Designing a minibinder against a SoxS family regulatory protein

The target is a SoxS family regulatory protein from Enterobacteriaceae, possibly a single domain of it: MAHQDIIQTLTEWIDDHIDQPLNIDVVAKKSGYSKWYLQRMFRTVKRQTLGEYIRQRRLLMAAKELRNTQRPIFDIAMDYGYVSQQTFSRVFRREFDRTPTDYRHHA

The starting design is a 74-residue minibinder: IEELIRQIRAARRRHDRADALLGILGYGPPGAFGLSEEEEDETVAELRREEREALDEAERLEDQLAAAIAEALQ

Structure prediction before any mutation:
Amino acid sequence: MAHQDIIQTLTEWIDDHIDQPLNIDVVAKKSGYSKWYLQRMFRTVKRQTLGEYIRQRRLLMAAKELRNTQRPIFDIAMDYGYVSQQTFSRVFRREFDRTPTDYRHHA
Amino acid sequence: IEELIRQIRAARRRHDRADALLGILGYGPPGAFGLSEEEEDETVAELRREEREALDEAERLEDQLAAAIAEALQ
């Protein structure tokens, strides 16, 4: 199986489990590859580290929920592993240059 | 060969430290390190660079190790 197909399958699994405790070690264990070999494959295919990919996907999925639902921002933050809405808002603003409230209400 | 292995392990530790700190800053309580918001942003940027560079270094050293082993077997 080509590295691209392996990484595609793995990223689909990550997306399906992004609302659970995930880190590099958990993903590597699922893949059956050593963490370091997996990182090399992942960077070749995705051109970013696995850790950054996981962090980015969590935030992106939270952003989708902000626009696709009316769920309280607090509940979304808790579901995606942030210890508080304040932490979520800080991280969200760093990456999106807008608060979660602002992002939700403005295109 | 021993020196390359030691350097690979050191680079891997740098990557793991950066990844762990990015997790703390990304999901943990605000002000965990007594940093202002701007200082956290700068620290996150630095840690992202370190995470990437440490992995690049480890991979480069792995290639050198593989070459050294292949040479020794001839």
């Amino acid at each position: 199986m080509a590295h691209q197909d392996i990484i595609q399958t793995l990223t689909e699994w990550i997306d399906d489990h992004i609302d659970q405790p995930l880190n590099i070690d958990v993903v590597a264990k699922k893949s059956g590859y050593s963490k370091w070999y997996l990182q090399r494959m992942f960077r070749t295919v995705k051109r970013q580290t696995l850790g950054e990919y996981i962090r980015q996907r969590r935030l992106l999925m939270a952003a989708k929920e902000l626009r696709n639902t009316q769920r309280p921002i607090f509940d979304i933050a808790m579901d995606y592993g942030y210890v508080s809405q304040q932490t979520f808002s800080r991280v969200f603003r760093r990456e999106f240059d807008r608060t979660p409230t602002d992002y939700r209400h403005h295109a | 060969i021993e020196e390359l292995i030691r350097q690979i392990r050191a680079a891997r530790r740098r990557h793991d430290r950066a990844d762990a700190l990015l997790g703390i800053l990304g999901y943990g309580p605000p002000g965990a390190f007594g940093l202002s918001e701007e200082e956290e942003d700068e620290t996150v940027a630095e840690l992202r660079r370190e995470e990437r560079e440490a992995l690049d270094e480890a991979e480069r050293l792995e290639d050198q190790l593989a070459a050294a082993i292949a040479e020794a077997l001839q």

The site is largely helical and rich in arginine. Binder helix 1 runs past target W36, K35, I24 and R55 toward Y82 and V83, then gives way to a loop beside target T87. Binder helix 2 comes back across target R90 and R94, passes E52 and T49, and reaches R43 and R40. All structures and outcomes here are computed, not measured: a change in binding means a change in how a structure prediction model scores the variant's interface. Each round mutates the running best and is compared with it.

Round 1. D19F with P29L ranks far worse than the starting design. Binder D19, in helix 1, lies against target I24 and forms a salt bridge with target R55, while binder P29, in the loop, only grazes target V83. The model cannot place the variant with confidence, so there are no new contacts to read. Phenylalanine removes a charge partner for the arginine, and leucine frees a backbone that proline restrains. Either could be responsible.

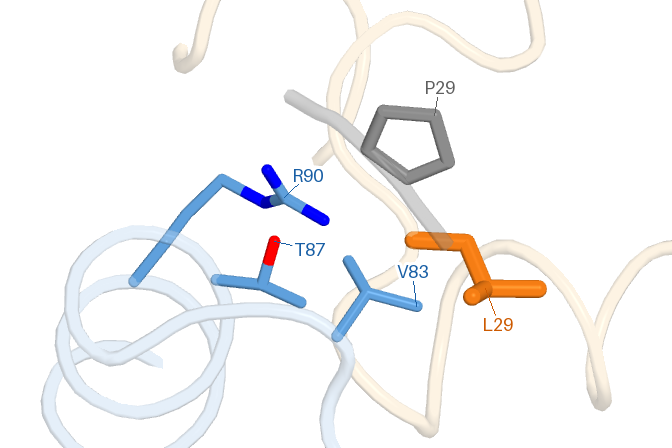
P29L near target V83, T87 and R90, with the variant laid onto the earlier pose; in the close-ups, old side chains are gray, new ones orange and target residues blue. Here and below, any dashes link polar atoms that lie close in one sampled model; the text counts only contacts that most of the models share.

Round 2. Y27Q and V44A together reduce predicted binding. Binder Y27, at the end of helix 1, rests against target R55, R58 and Y82, and its backbone hydrogen-bonds to that of target V83. Glutamine keeps most of this, adding contact with target G81 and hydrogen bonds to the backbone of Y80 and G81, but it leaves R55. In helix 2, the shorter A44 hardly reaches target R94, which valine covered. Binder E40 also loses its salt bridge to that arginine, and binder R48 comes close to its like charge. Although binder P30 gains contact with target Q86, the net result suggests that the new contacts do not repay what is lost around the arginines.

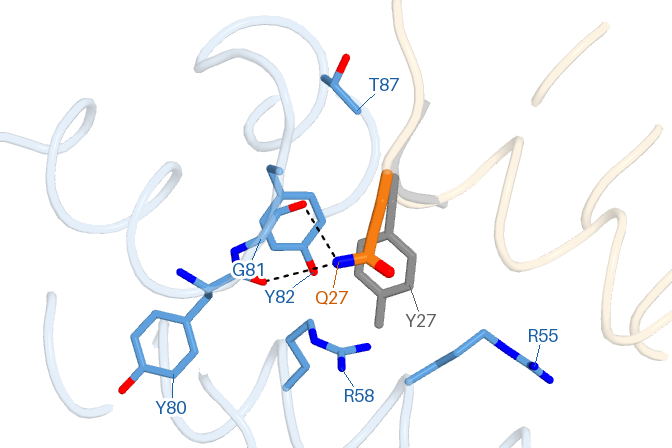
Y27Q with target R55, R58, Y80, G81, Y82 and T87.

Round 3. With E59K and E62D, predicted affinity falls steeply. Both positions are in binder helix 2, where E59 leans on target R40 and pairs with R43, and E62 pairs with R40. The variant has no reliable docked structure. Lysine would put a positive charge in front of these arginines, which looks more disruptive than shortening an acid, although this round does not separate the mutations.

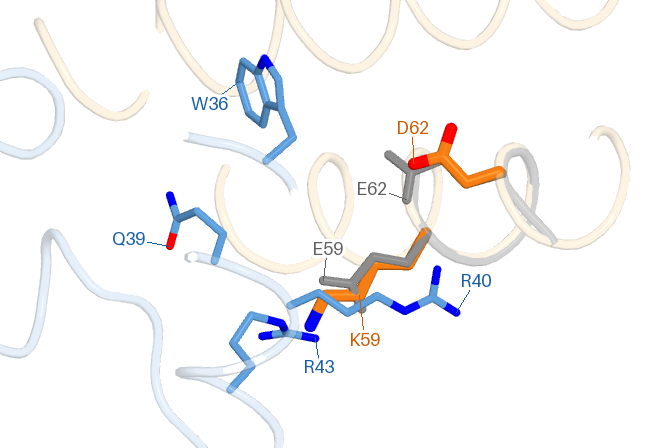
E59K and E62D, laid onto the earlier pose, with target W36, Q39, R40 and R43.

Round 4. The D41E, D56P variant is far inferior by the score. In helix 2, binder D41 makes a salt bridge with target R94, and binder D56 makes one with target R43. Again the placement is too uncertain to interpret. Glutamate preserves the charge with a longer reach, whereas proline removes it and lacks the amide hydrogen a helix needs. Proline is the likelier culprit on chemical grounds alone.

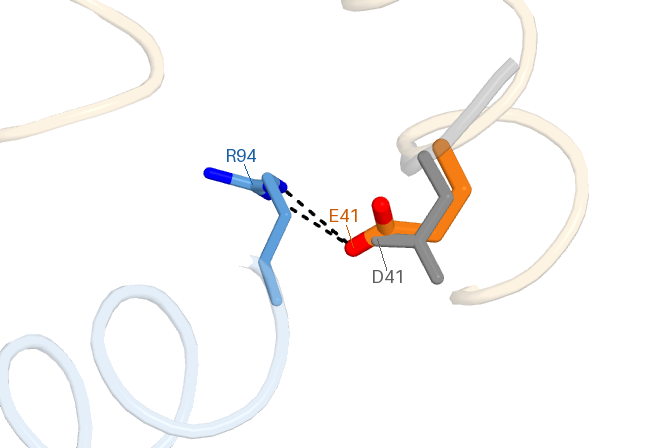
D41E beside target R94.

Round 5. D19L combined with R48K gives a much poorer predicted binder. Leucine could in principle suit target I24, but it cannot replace the salt bridge from binder D19 to target R55. Binder R48, in helix 2, bridges target E52 and E95; lysine keeps the charge but lacks the broad guanidinium group that can engage several partners. No dependable binding geometry emerges, so these remain possible explanations.

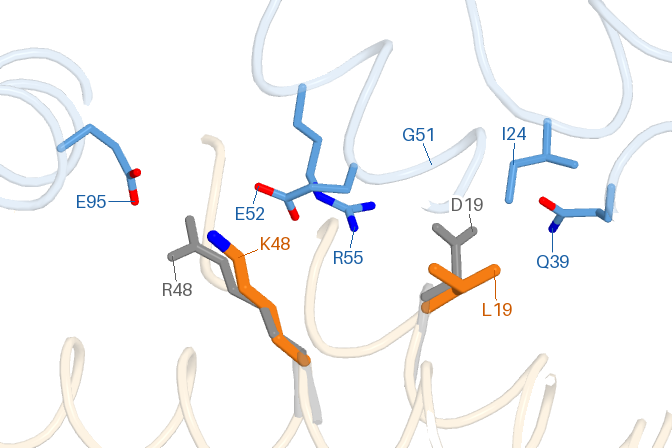
D19L and R48K, laid onto the earlier pose, with target I24, Q39, G51, E52, R55 and E95.

Round 6. E37K plus E40I ranks much worse. These helix 2 glutamates face a basic patch: binder E37 lies along target R90 and pairs with R93, and binder E40 pairs with R90 and R94. The model finds no convincing pose for the variant. Reversing one charge and neutralizing its neighbor plausibly turns attraction to this patch into repulsion.

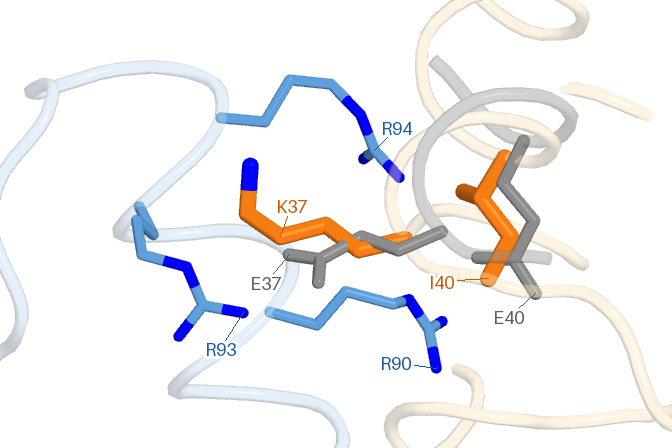
E37K and E40I, laid onto the earlier pose, with target R90, R93 and R94.

Round 7. E51R, made alone, sharply reduces predicted binding. Binder E51, midway along helix 2, touches target T49 and forms a salt bridge with target R55, despite sitting near the like charge of target E52. Arginine might seem a good partner for that glutamate, yet the complex is no longer confidently modelled. I infer that complementing target R55 matters more than relieving the repulsion from E52.

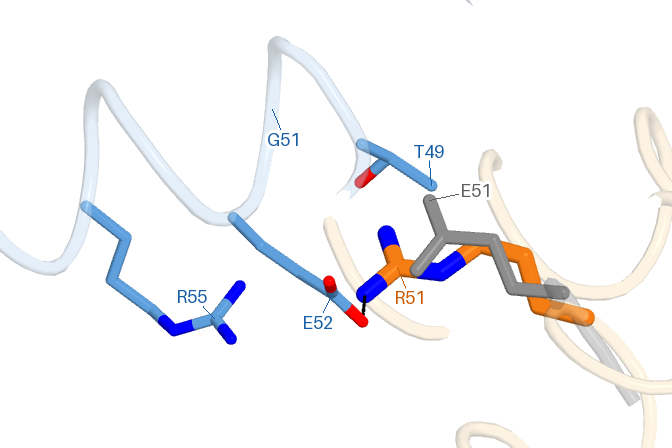
E51R with target T49, G51, E52 and R55.

Round 8. G23D with E37Y raises predicted affinity, and this variant becomes the running best. Binder G23, in helix 1, has no consistent target contact, whereas aspartate forms a salt bridge with target R55, joining binder D19 and E51. Replacing glycine may also steady the helix. Binder Y37 gives up the salt bridge to target R93 but stays against R90, where an aromatic ring suits the flat guanidinium group. Elsewhere, binder P30 meets target Q86, binder D41 settles against target R94, and binder E51 gains a hydrogen bond to target T49. Both mutations are carried forward, and the credit cannot be divided between them.

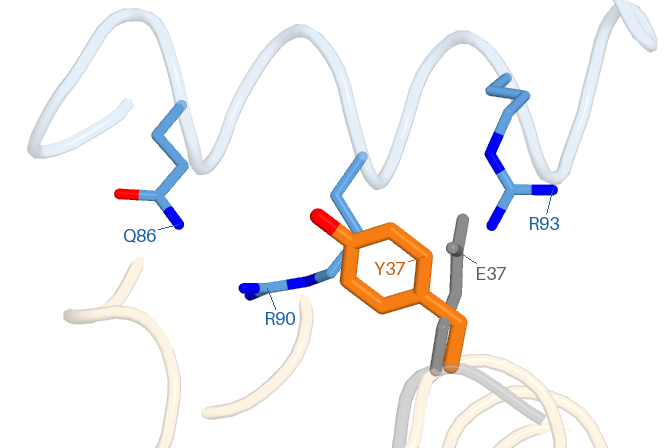
E37Y with target Q86, R90 and R93.

Round 9. D19S and E51L make the design far inferior by the score. Binder D19 and E51 both pair with target R55, and E51 now hydrogen-bonds to target T49 as well. Serine and leucine remove both charges, and the model offers no trustworthy arrangement of the chains. The acid at binder 23 apparently cannot compensate on its own.

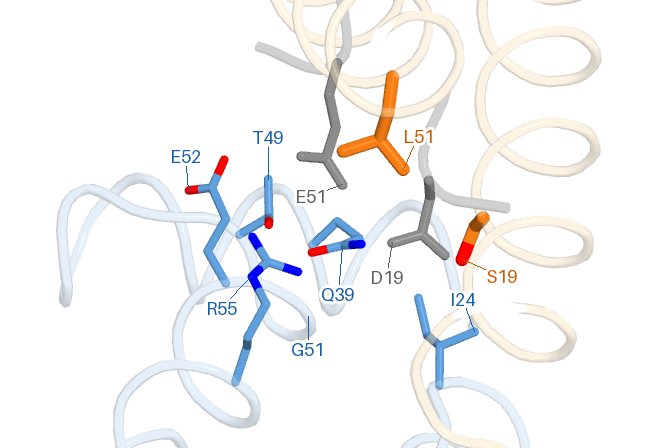
D19S and E51L with target I24, Q39, T49, G51, E52 and R55.

Round 10. Predicted affinity drops a long way with R12W. Binder R12, in helix 1, lies against target W36. Tryptophan retains that contact and adds target Q39, but binder H15, D16 and L55 all lose their packing against W36. The bulky, rigid ring seems to disturb a cluster that flexible arginine accommodates, so a local gain comes with a wider loss.

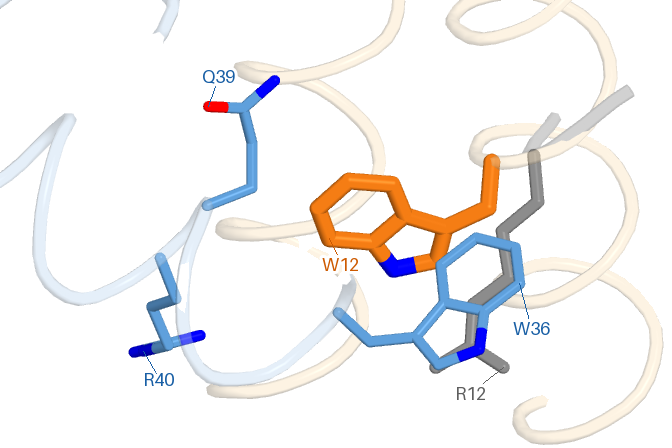
R12W with target W36, Q39 and R40.

Round 11. L22G with R52N yields a far poorer predicted binder. Binder L22, in helix 1, sits against target R55, and glycine leaves only a trace of that contact. Binder position 52, in helix 2, just brushes target R43 and T49 as either arginine or asparagine. The visible loss therefore points to the leucine, though both replacements also favor helix less than the originals do.

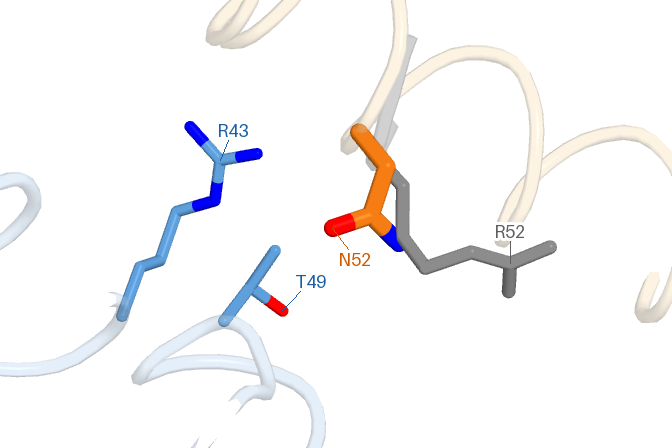
R52N with target R43 and T49.

Round 12. Y27Q, this time with E40D, ranks far below the running best. Here binder Q27 only skims target V83 and T87, losing the tyrosine's contacts with R55, R58 and Y82 and the backbone hydrogen bond to V83. The shorter binder D40 keeps its salt bridge with target R90, but loses the packing there and the bridge to R94. Binder R48 again approaches the like charge of target R94. As in round 2, glutamine at 27 accompanies weaker engagement of R94, so its own cost is uncertain.

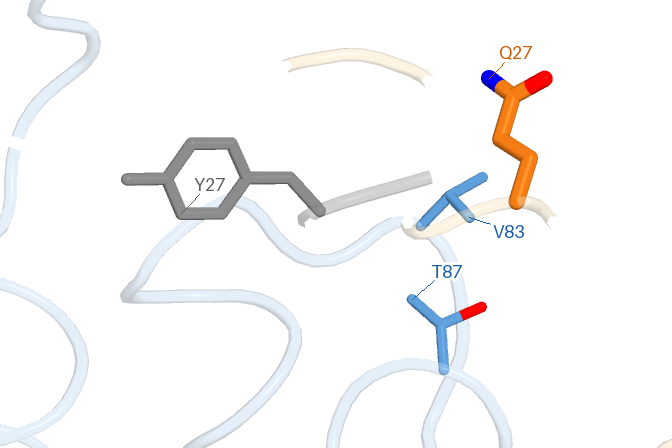
Y27Q with target V83 and T87, the old binder laid onto the new pose.

Round 13. G31E reduces predicted binding. Binder G31, in the loop, makes only glancing contact with target R90, and glutamate finds no steady partner. The contacts do not explain the decline. The loop may prefer the backbone freedom of glycine.

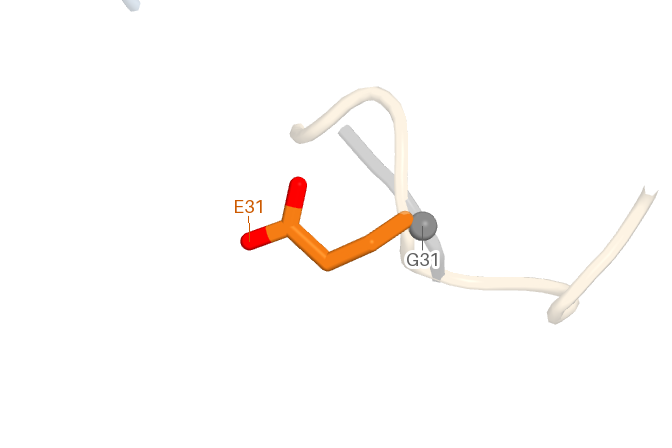
G31E, with no target residue close enough to be drawn.

Round 14. The pair D19N and L22F is much inferior by the score. Asparagine resembles aspartate in shape but has no charge, and binder N19 loses the salt bridge, keeping only faint contact with target I24, G51 and R55. Binder F22 still lies against target R55, as leucine did. Farther away, binder D41 loses its packing against target R94, and binder E51 its hydrogen bond to target T49. Every replacement of D19 has now ranked far worse, which implicates its charge, though always alongside another mutation.

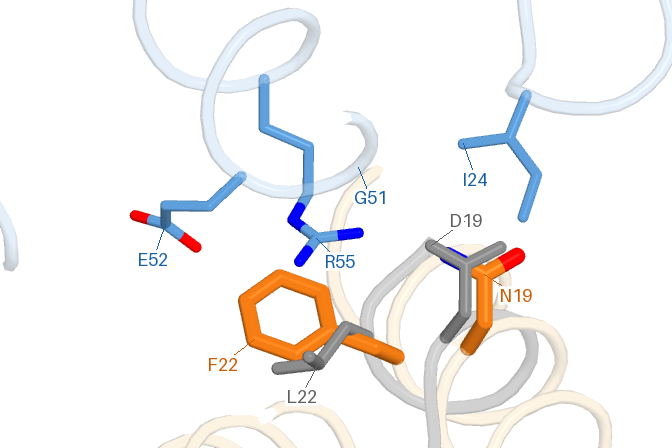
D19N and L22F with target I24, G51, E52 and R55.

Round 15. E62A leaves predicted binding essentially unchanged and is not kept. Alanine gives up the helix 2 salt bridge to target R40, and binder D41 loses its packing against target R94. Binder E59 and D63 still attend R40, which probably makes this acid redundant. It also points to E59K as the likelier cause in round 3.

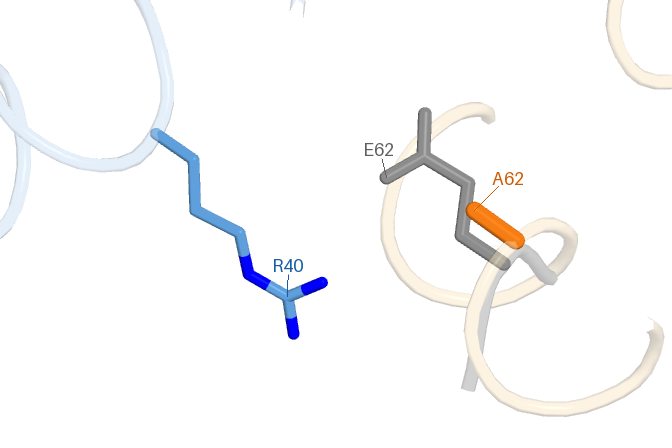
E62A beside target R40.

Round 16. G26T is superior by the score and becomes the running best. Binder G26, late in helix 1, lies at the very edge of contact with target Y82, T87 and V91. Threonine fits against target R55 and V91. As the only mutation it earns the credit, most likely because its small branched side chain fills space that glycine leaves empty.

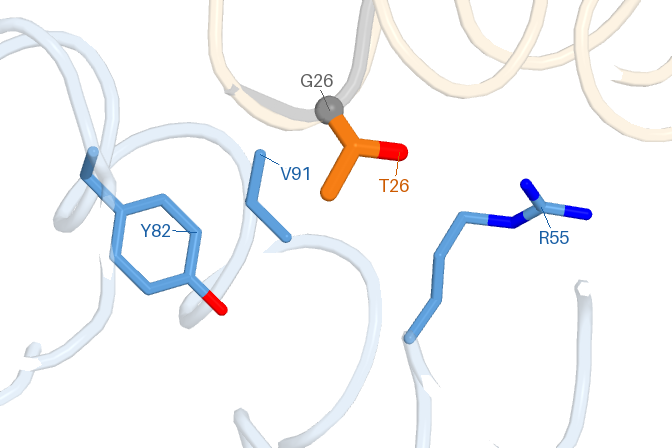
G26T with target R55, Y82 and V91.

Round 17. With A45R, the design ranks about the same, and the mutation is not carried forward. Binder position 45, in helix 2, has no persistent target contact with either side chain. The added charge presumably has little effect because it stays out of the interface.

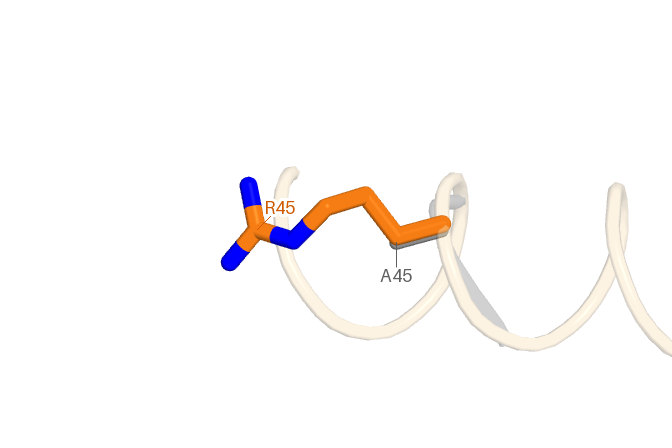
A45R, with no target residue near enough to be drawn.

The best design overall comes from round 16 and carries G23D, G26T and E37Y. It ranks far better than the start, and its interface is predicted with confidence: IEELIRQIRAARRRHDRADALLDILTYGPPGAFGLSYEEEDETVAELRREEREALDEAERLEDQLAAAIAEALQ

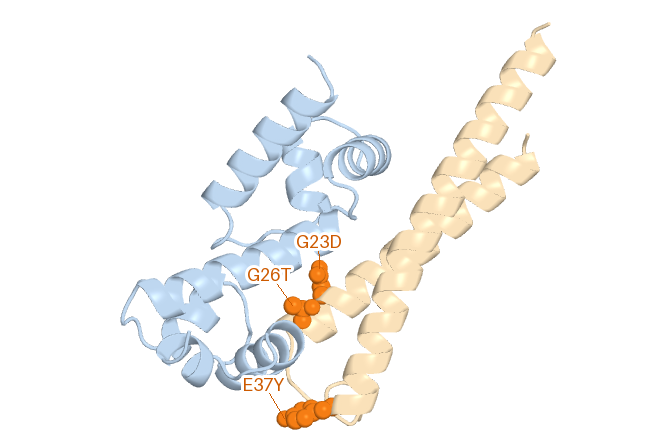
The whole final complex, with the target pale blue, the binder pale orange and side chains that differ from the start as orange spheres.

The predictions favor a binder that meets this target's arginines with both negative charge and close packing. Target R55 is the center, served by acids at binder 19, 23 and 51, leucine at 22, threonine at 26 and tyrosine at 27. At target R90 and R94, the favored set is binder Y37, E40, D41 and V44, with binder R48 nearby pairing with target E52 and E95. Target R40 and R43 are matched by acids at binder 56, 59 and 63, while the one at 62 is dispensable. Target W36 is best surrounded by binder R12, H15, D16 and L55.

The predictions argue against positive charges facing the arginines, neutralizing the acids around target R55, and tryptophan at binder 12. They also disfavor glutamate in place of the loop glycine at binder 31 and, less certainly, proline within helix 2. Many of these preferences rest on paired mutations; the clearest single-site evidence supports keeping binder R12, G31 and E51 and placing threonine at 26.